Interface edits in a minibinder against a MoaD/ThiS family protein

The target is a bacterial MoaD/ThiS family protein: MKVKVRLFGTLGKKFPDHDPLNGFEVEIPKDAGVNDLIDQLDIPKSKIGLVSVQGCMVKADKTLKQGDYIRIYRPIFGG

The starting design is a 68-residue minibinder: DFLAFLFAAKSETARRVGRIVLRMRERASSREAERLVEAYYRYLAGMIREGEEEDALELARDMLNQFN

Modelled complex:
Amino acid sequence: MKVKVRLFGTLGKKFPDHDPLNGFEVEIPKDAGVNDLIDQLDIPKSKIGLVSVQGCMVKADKTLKQGDYIRIYRPIFGG
Amino acid sequence: DFLAFLFAAKSETARRVGRIVLRMRERASSREAERLVEAYYRYLAGMIREGEEEDALELARDMLNQFN
């Protein structure tokens, strides 16, 4: 299934096709969650602060759906 | 008041973030919710200090949805 991911701050620099404003499309397994998405993107958990899905703050165990829009922010207090 | 930093900023974007945090406080109906608002404020203020004002505004809008 396909989701749209927007990485905030310097998180998106790792991905050449990531647009800072519009993000990029990512294909993930059916029934994948936020944790699975982060693992597939190979972003260290120390670089993940907050996550929102469809404009709602979520925990990393949230299951994703086709066409979901995910925003990933870096930590401010943990580096 | 911890909101004073955001309202003292000369940026209209930072002031918008401050107004959203104020809304979160108004909606907070428990001690736990009040502690969450304080944590969110500190996060947003940190983003603004680092110059990420537009990102802070988008995040603040997402955060507000938790306080329906």
């Amino acid at each position: 299934m396909k989701v749209k991911v927007r990485l905030f701050g310097t998180l998106g620099k790792k991905f050449p096709d990531h647009d800072p404003l519009n993000g990029f499309e990512v294909e993930i397994p059916k029934d994948a969650g936020v944790n699975d998405l982060i693992d597939q993107l190979d972003i260290p958990k120390s670089k993940i602060g907050l996550v929102s899905v469809q404009g709602c703050m979520v925990k990393a165990d949230k299951t994703l759906k086709q066409g979901d829009y995910i925003r990933i922010y870096r930590p401010i207090f943990g580096g | 008041d911890f909101l004073a930093f955001l309202f003292a900023a000369k940026s209209e974007t930072a002031r918008r973030v401050g107004r959203i945090v104020l809304r979160m406080r108004e909606r907070a109906s428990s001690r736990e919710a009040e502690r969450l608002v304080e944590a969110y404020y500190r996060y947003l203020a940190g983003m603004i200090r680092e110059g990420e004002e537009e990102d802070a505004l988008e995040l603040a809008r997402d955060m507000l949805n938790q306080f329906n």

All structures and binding outcomes described here are computed rather than measured.

(1) Met47Phe/Gln66Asn edits the binder's third helix and terminal loop. The starting design, which is the first parent (the best design so far), has no reliable placement from which to read contacts. Predicted affinity is higher, and the mutant becomes the parent. Phe47 rests against target Arg74 and Ile76, while Asn66 touches target Met57 and hydrogen-bonds to its backbone. Either the aromatic packing or the hydrogen bond could account for the gain.

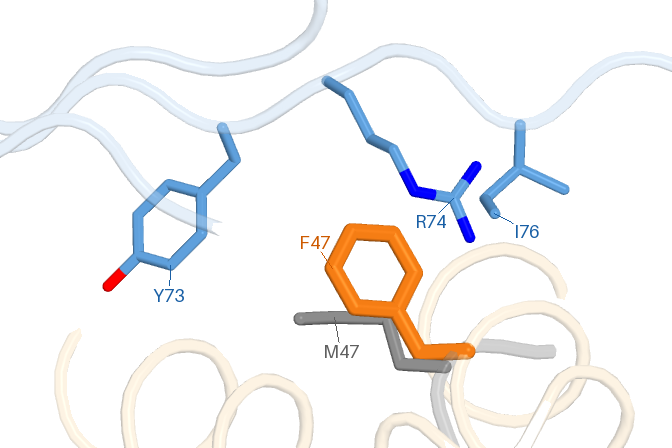
Met47Phe is shown with the old side chain in gray, the new in orange, and target Tyr73, Arg74 and Ile76 in blue. Only one of the repeated predictions is pictured each time, with dashes for its possible hydrogen bonds; the text counts only contacts that most of the models share.

(2) Asp55Glu/Asp62Tyr alters the fourth helix. Asp55 lies against target Phe8; Asp62 hydrogen-bonds to target Ser52 and Tyr73, touches Gly55 and forms a salt bridge with Arg71. By the model, this mutant is far less likely to bind. No convincing complex forms, plausibly because a bulky, neutral tyrosine cannot reproduce the aspartate's polar network, although Glu55 may contribute.

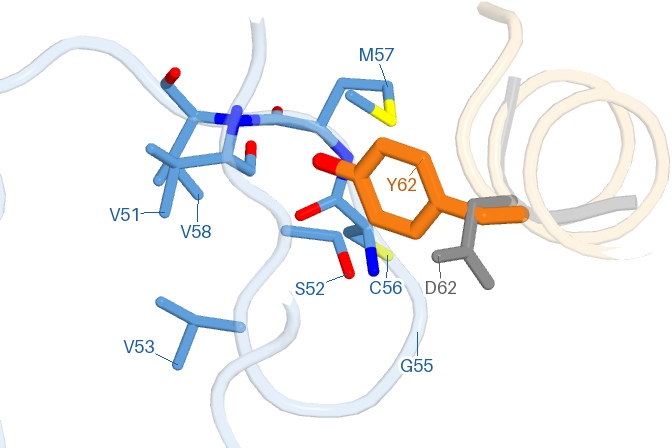
Asp62Tyr is laid onto the parent's pose near target Ser52, Gly55, Cys56 and Met57.

(3) Glu58Ile replaces a fourth-helix glutamate that forms salt bridges with target Arg6 and Arg71 and touches Phe8. Predicted affinity is much higher, and the edit is carried forward. Ile58 sits against target Phe8 and Arg71, suggesting that covering the ring and the arginine's aliphatic stem is worth more here than pairing charges.

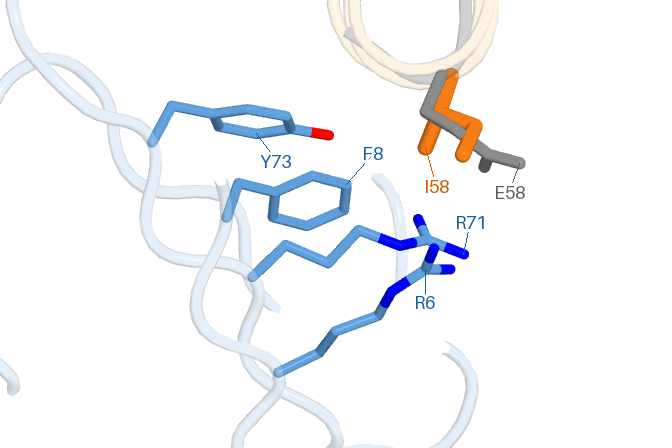
Glu58Ile appears with target Arg6, Phe8, Arg71 and Tyr73.

(4) Phe47Met/Asp62Lys/Asn66Lys changes the ring now touching target Tyr73, Arg74 and Ile76, the aspartate paired with target Arg71, and the asparagine bonded to target Met57. The mutant has far lower predicted affinity and no dependable placement. Lys62 may repel the arginine, but its effect cannot be separated from the other substitutions.

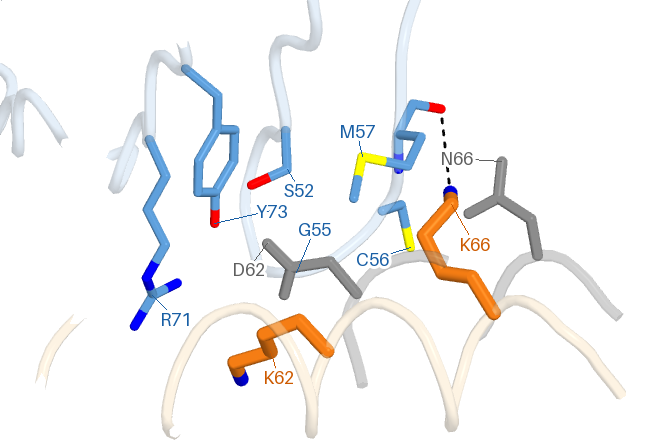
Asp62Lys/Asn66Lys is drawn beside target Ser52, Met57, Arg71 and Tyr73.

(5) Asp62Thr changes only the aspartate linking target Ser52, Arg71 and Tyr73. Binding is much less likely, by the model, and the binder's position becomes uncertain. Threonine can hydrogen-bond but is branched and uncharged, so the site probably needs the carboxylate's charge and geometry.

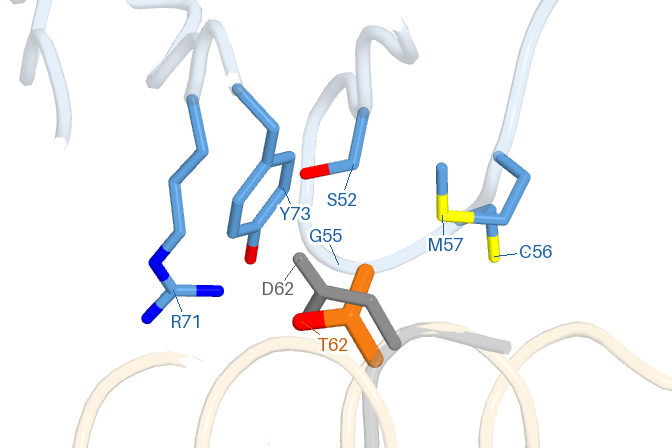
Asp62Thr is overlaid on the parent's pose beside target Ser52, Arg71 and Tyr73.

(6) Phe47Leu exchanges the ring lying across target Tyr73, Arg74 and Ile76 for a smaller hydrophobic group. Predicted affinity is far lower. Leu47 reaches only target Ile76, and binder Tyr43 loses its hydrogen bond to the backbone of target Leu50. The ring's breadth may therefore help seat the whole third helix.

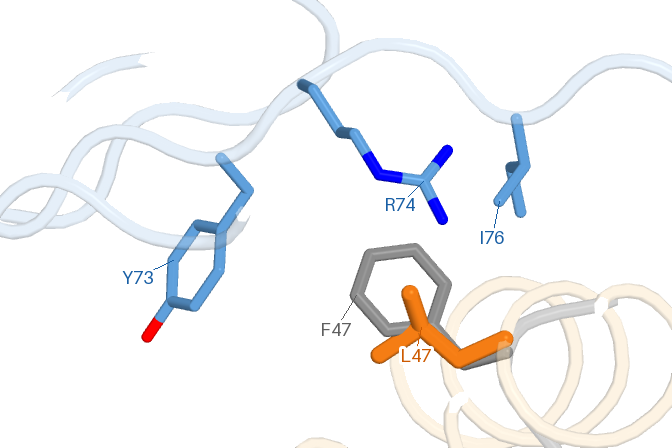
Phe47Leu is shown with target Tyr73, Arg74 and Ile76.

(7) Glu50Asp/Asn65Asp shortens a glutamate paired with target Arg74 and replaces an amide hydrogen-bonded to the backbone of target Gly55. The model finds binding far less likely and settles on no clear complex. Asp50 may fall short of the arginine, or Asp65 may miss the amide's ability to donate a hydrogen bond.

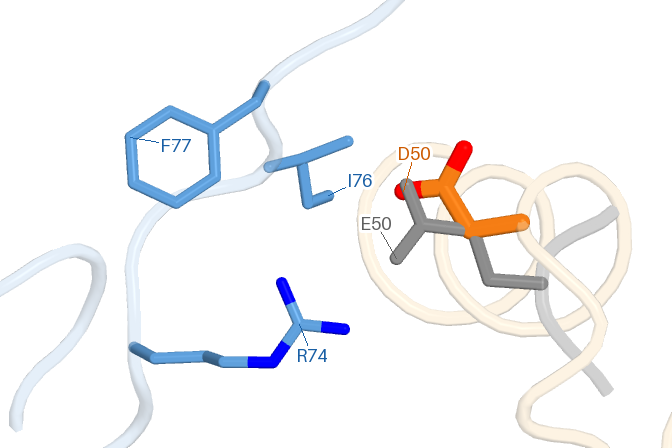
Glu50Asp appears beside target Arg74, Ile76 and Phe77.

(8) Ala39Ser/Ile58Glu edits an alanine without persistent target contacts and the isoleucine against target Phe8 and Arg71. Predicted affinity is much lower, with no reliable arrangement of the chains. This fits a hydrophobic preference at position 58, though an earlier parent docked with Glu58, so Ser39 may add to the loss.

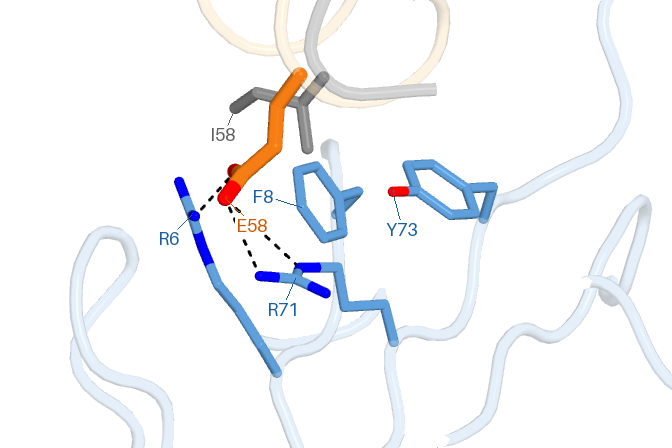
Ile58Glu is drawn with target Arg6, Phe8, Arg71 and Tyr73.

(9) Glu52Ala truncates a loop residue that forms a salt bridge with target Arg74. Predicted affinity is essentially unchanged, and the parent stays. Ala52 only grazes the arginine; the bridge seems dispensable, perhaps because binder Glu50 pairs with the same residue.

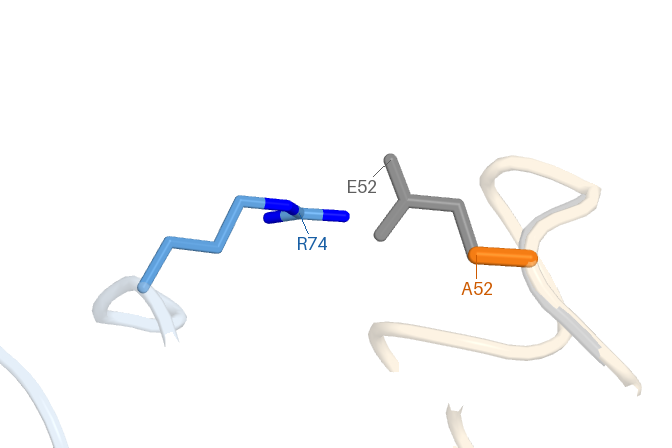
Glu52Ala is shown beside target Arg74.

(10) Asp1Asn/Glu34Ser neutralizes acids at the amino terminus and in the third helix, neither in lasting contact with the target. The mutant is more likely to bind, by the model, and becomes the parent. Neither new residue engages the target, so contacts do not explain the gain.

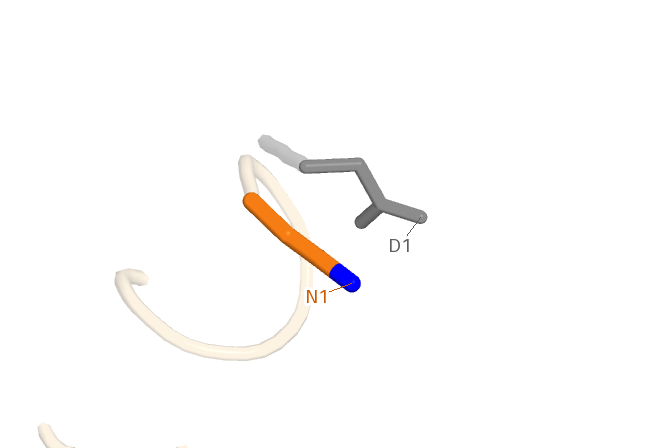
Asp1Asn appears with no target residue near enough to draw.

(11) Arg42Gln/Gly46Val changes two third-helix residues: Arg42 has no regular partner on the target, and Gly46 just brushes target Ile76. Predicted affinity is far lower. The model cannot place the binder with confidence, leaving no contacts from which to infer a cause.

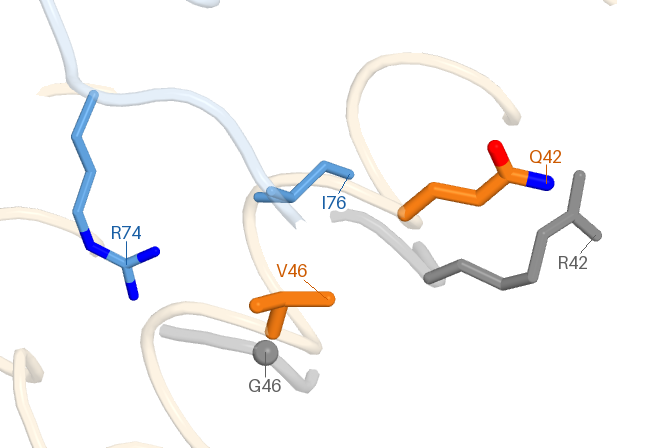
Arg42Gln/Gly46Val is drawn near target Arg74 and Ile76.

(12) Leu36Lys/Arg42Gln/Gly46Val combines the same pair with an edit at Leu36, which makes no sustained target contact. Predicted affinity is higher than the parent's, and all three edits are kept. Val46 packs against target Ile76, which Gln42 lightly touches. Binder Phe47 regains contact with target Tyr73, while binder Asn66 loses its packing against target Met57. Lys36 alone distinguishes this mutant from the previous one, yet it does not engage the target, so its effect is presumably indirect.

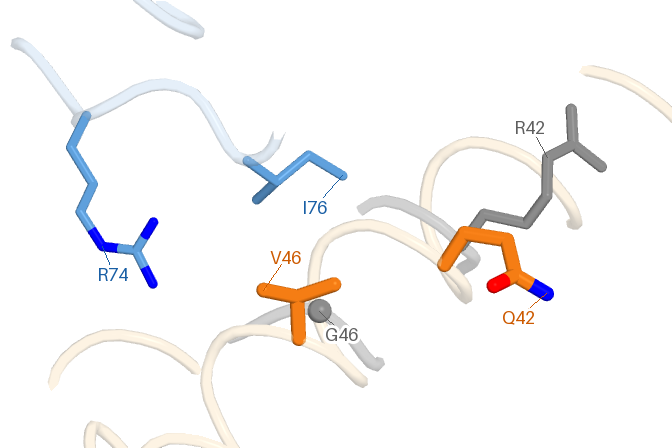
The Arg42Gln/Gly46Val edits appear with target Arg74 and Ile76.

(13) Phe47Trp/Ile58Val/Leu59Val enlarges the ring on target Tyr73, Arg74 and Ile76, and trims two side chains: Ile58, against target Phe8 and Arg71, and Leu59, against target Leu50, Met57 and Tyr73. By the model, binding is far less likely, and no well-defined complex emerges. Tryptophan may crowd its site, or the valines may leave gaps.

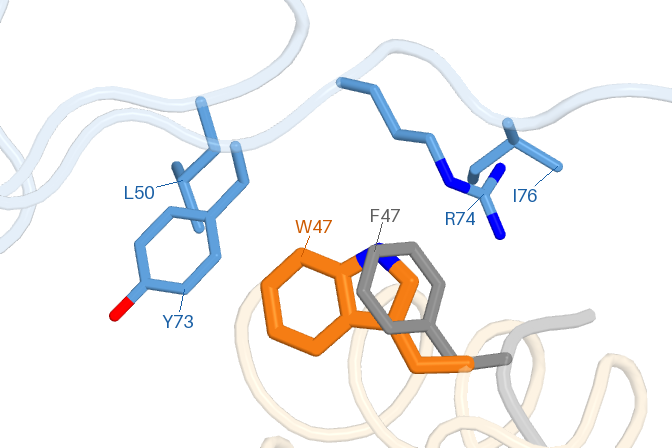
Phe47Trp is shown with target Leu50, Tyr73, Arg74 and Ile76.

(14) Val46Leu lengthens the side chain resting on target Ile76. The result is a much lower predicted affinity and an uncertain binding mode. Since designs with glycine or valine here can dock, leucine may exceed the available space.

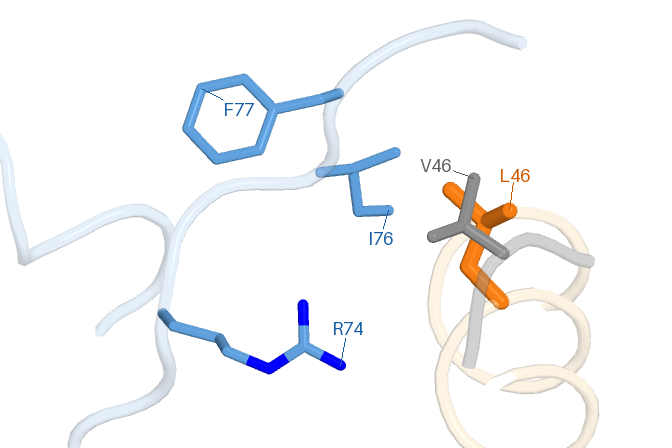
Val46Leu is drawn beside target Arg74, Ile76 and Phe77.

(15) Tyr43Ala/Asp55Gly/Asp62Pro spans both contacting helices. Tyr43 hydrogen-bonds to the target backbone at Leu50 and Arg74 and touches Leu50 and Ile76; Asp55 meets target Phe8, and Asp62 links target Ser52, Arg71 and Tyr73. The mutant is far less likely to bind, by the model, and lacks a credible placement. Lost polar anchors could be responsible, as could weakening of the fourth helix by glycine and proline.

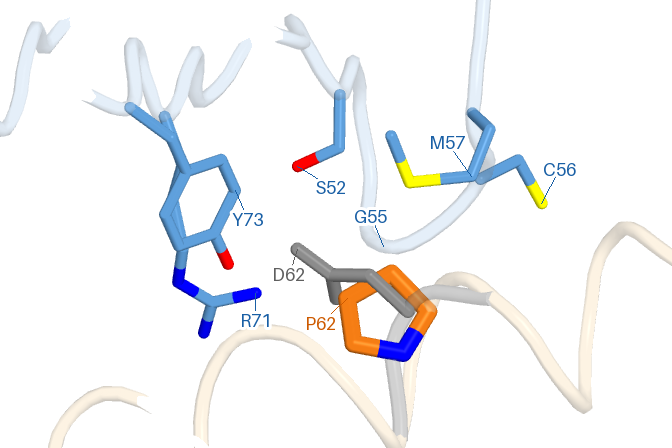
Asp62Pro is superimposed on the parent's pose near target Ser52, Arg71 and Tyr73.

(16) Ile58Phe puts a ring where isoleucine meets target Phe8 and Arg71. Predicted affinity is about the same, so Ile58 is retained. Phe58 touches target Arg6, Phe8 and Tyr73, and its backbone hydrogen-bonds to that tyrosine. Binder Asp55 gains a hydrogen bond to the backbone of target Gly9, and binder Tyr43 and Asn66 gain packing against target Pro75 and Met57, respectively, while binder Phe47 leaves target Tyr73. These shifts apparently balance out.

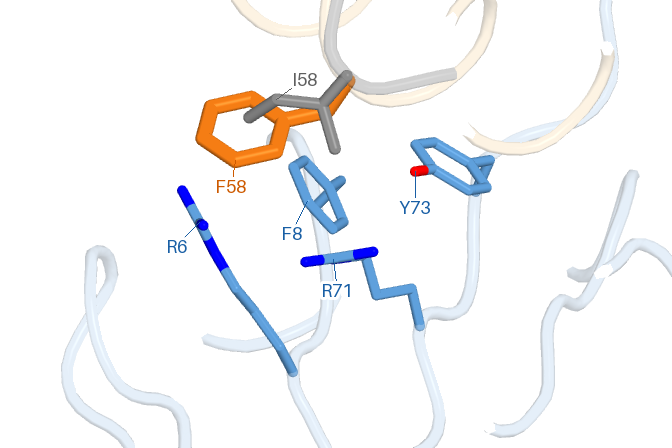
Ile58Phe appears with target Arg6, Phe8, Arg71 and Tyr73.

The best design overall is mutant 12, whose predicted affinity is far higher than the starting design's and whose interface is modelled with confidence. It carries Asp1Asn/Glu34Ser/Leu36Lys/Arg42Gln/Gly46Val/Met47Phe/Glu58Ile/Gln66Asn.

Its sequence is: NFLAFLFAAKSETARRVGRIVLRMRERASSREASRKVEAYYQYLAVFIREGEEEDALILARDMLNNFN

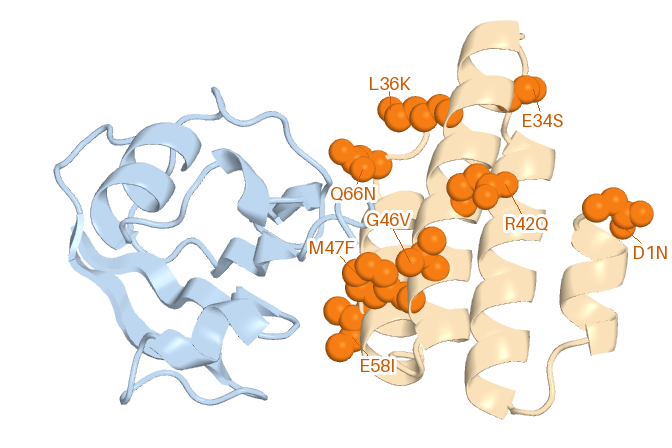
The final complex shows the target in pale blue, the binder in pale orange, and side chains that differ from the start as orange spheres.

The predictions favor closely fitted hydrophobic packing combined with specific polar anchors. On the binder's third helix, this means a tyrosine at 43 bonding to the target backbone, a compact valine at 46 against target Ile76, and a phenylalanine at 47 spanning target Tyr73, Arg74 and Ile76. On the fourth, it means isoleucine or phenylalanine at 58 over target Phe8, and aspartate at 62 joining target Ser52, Arg71 and Tyr73. Binder Glu50 adds a salt bridge, Leu59 hydrophobic packing, and Asn65 and Asn66 hydrogen bonds to the target backbone, although these, like Tyr43, are edited only in combination. Val46 is favored only alongside Gln42 and Lys36, so positions outside the interface also deserve attention. The predictions disfavor leucine at 46 or 47, glutamate at 58 despite its salt bridges, and every tested replacement of Asp62.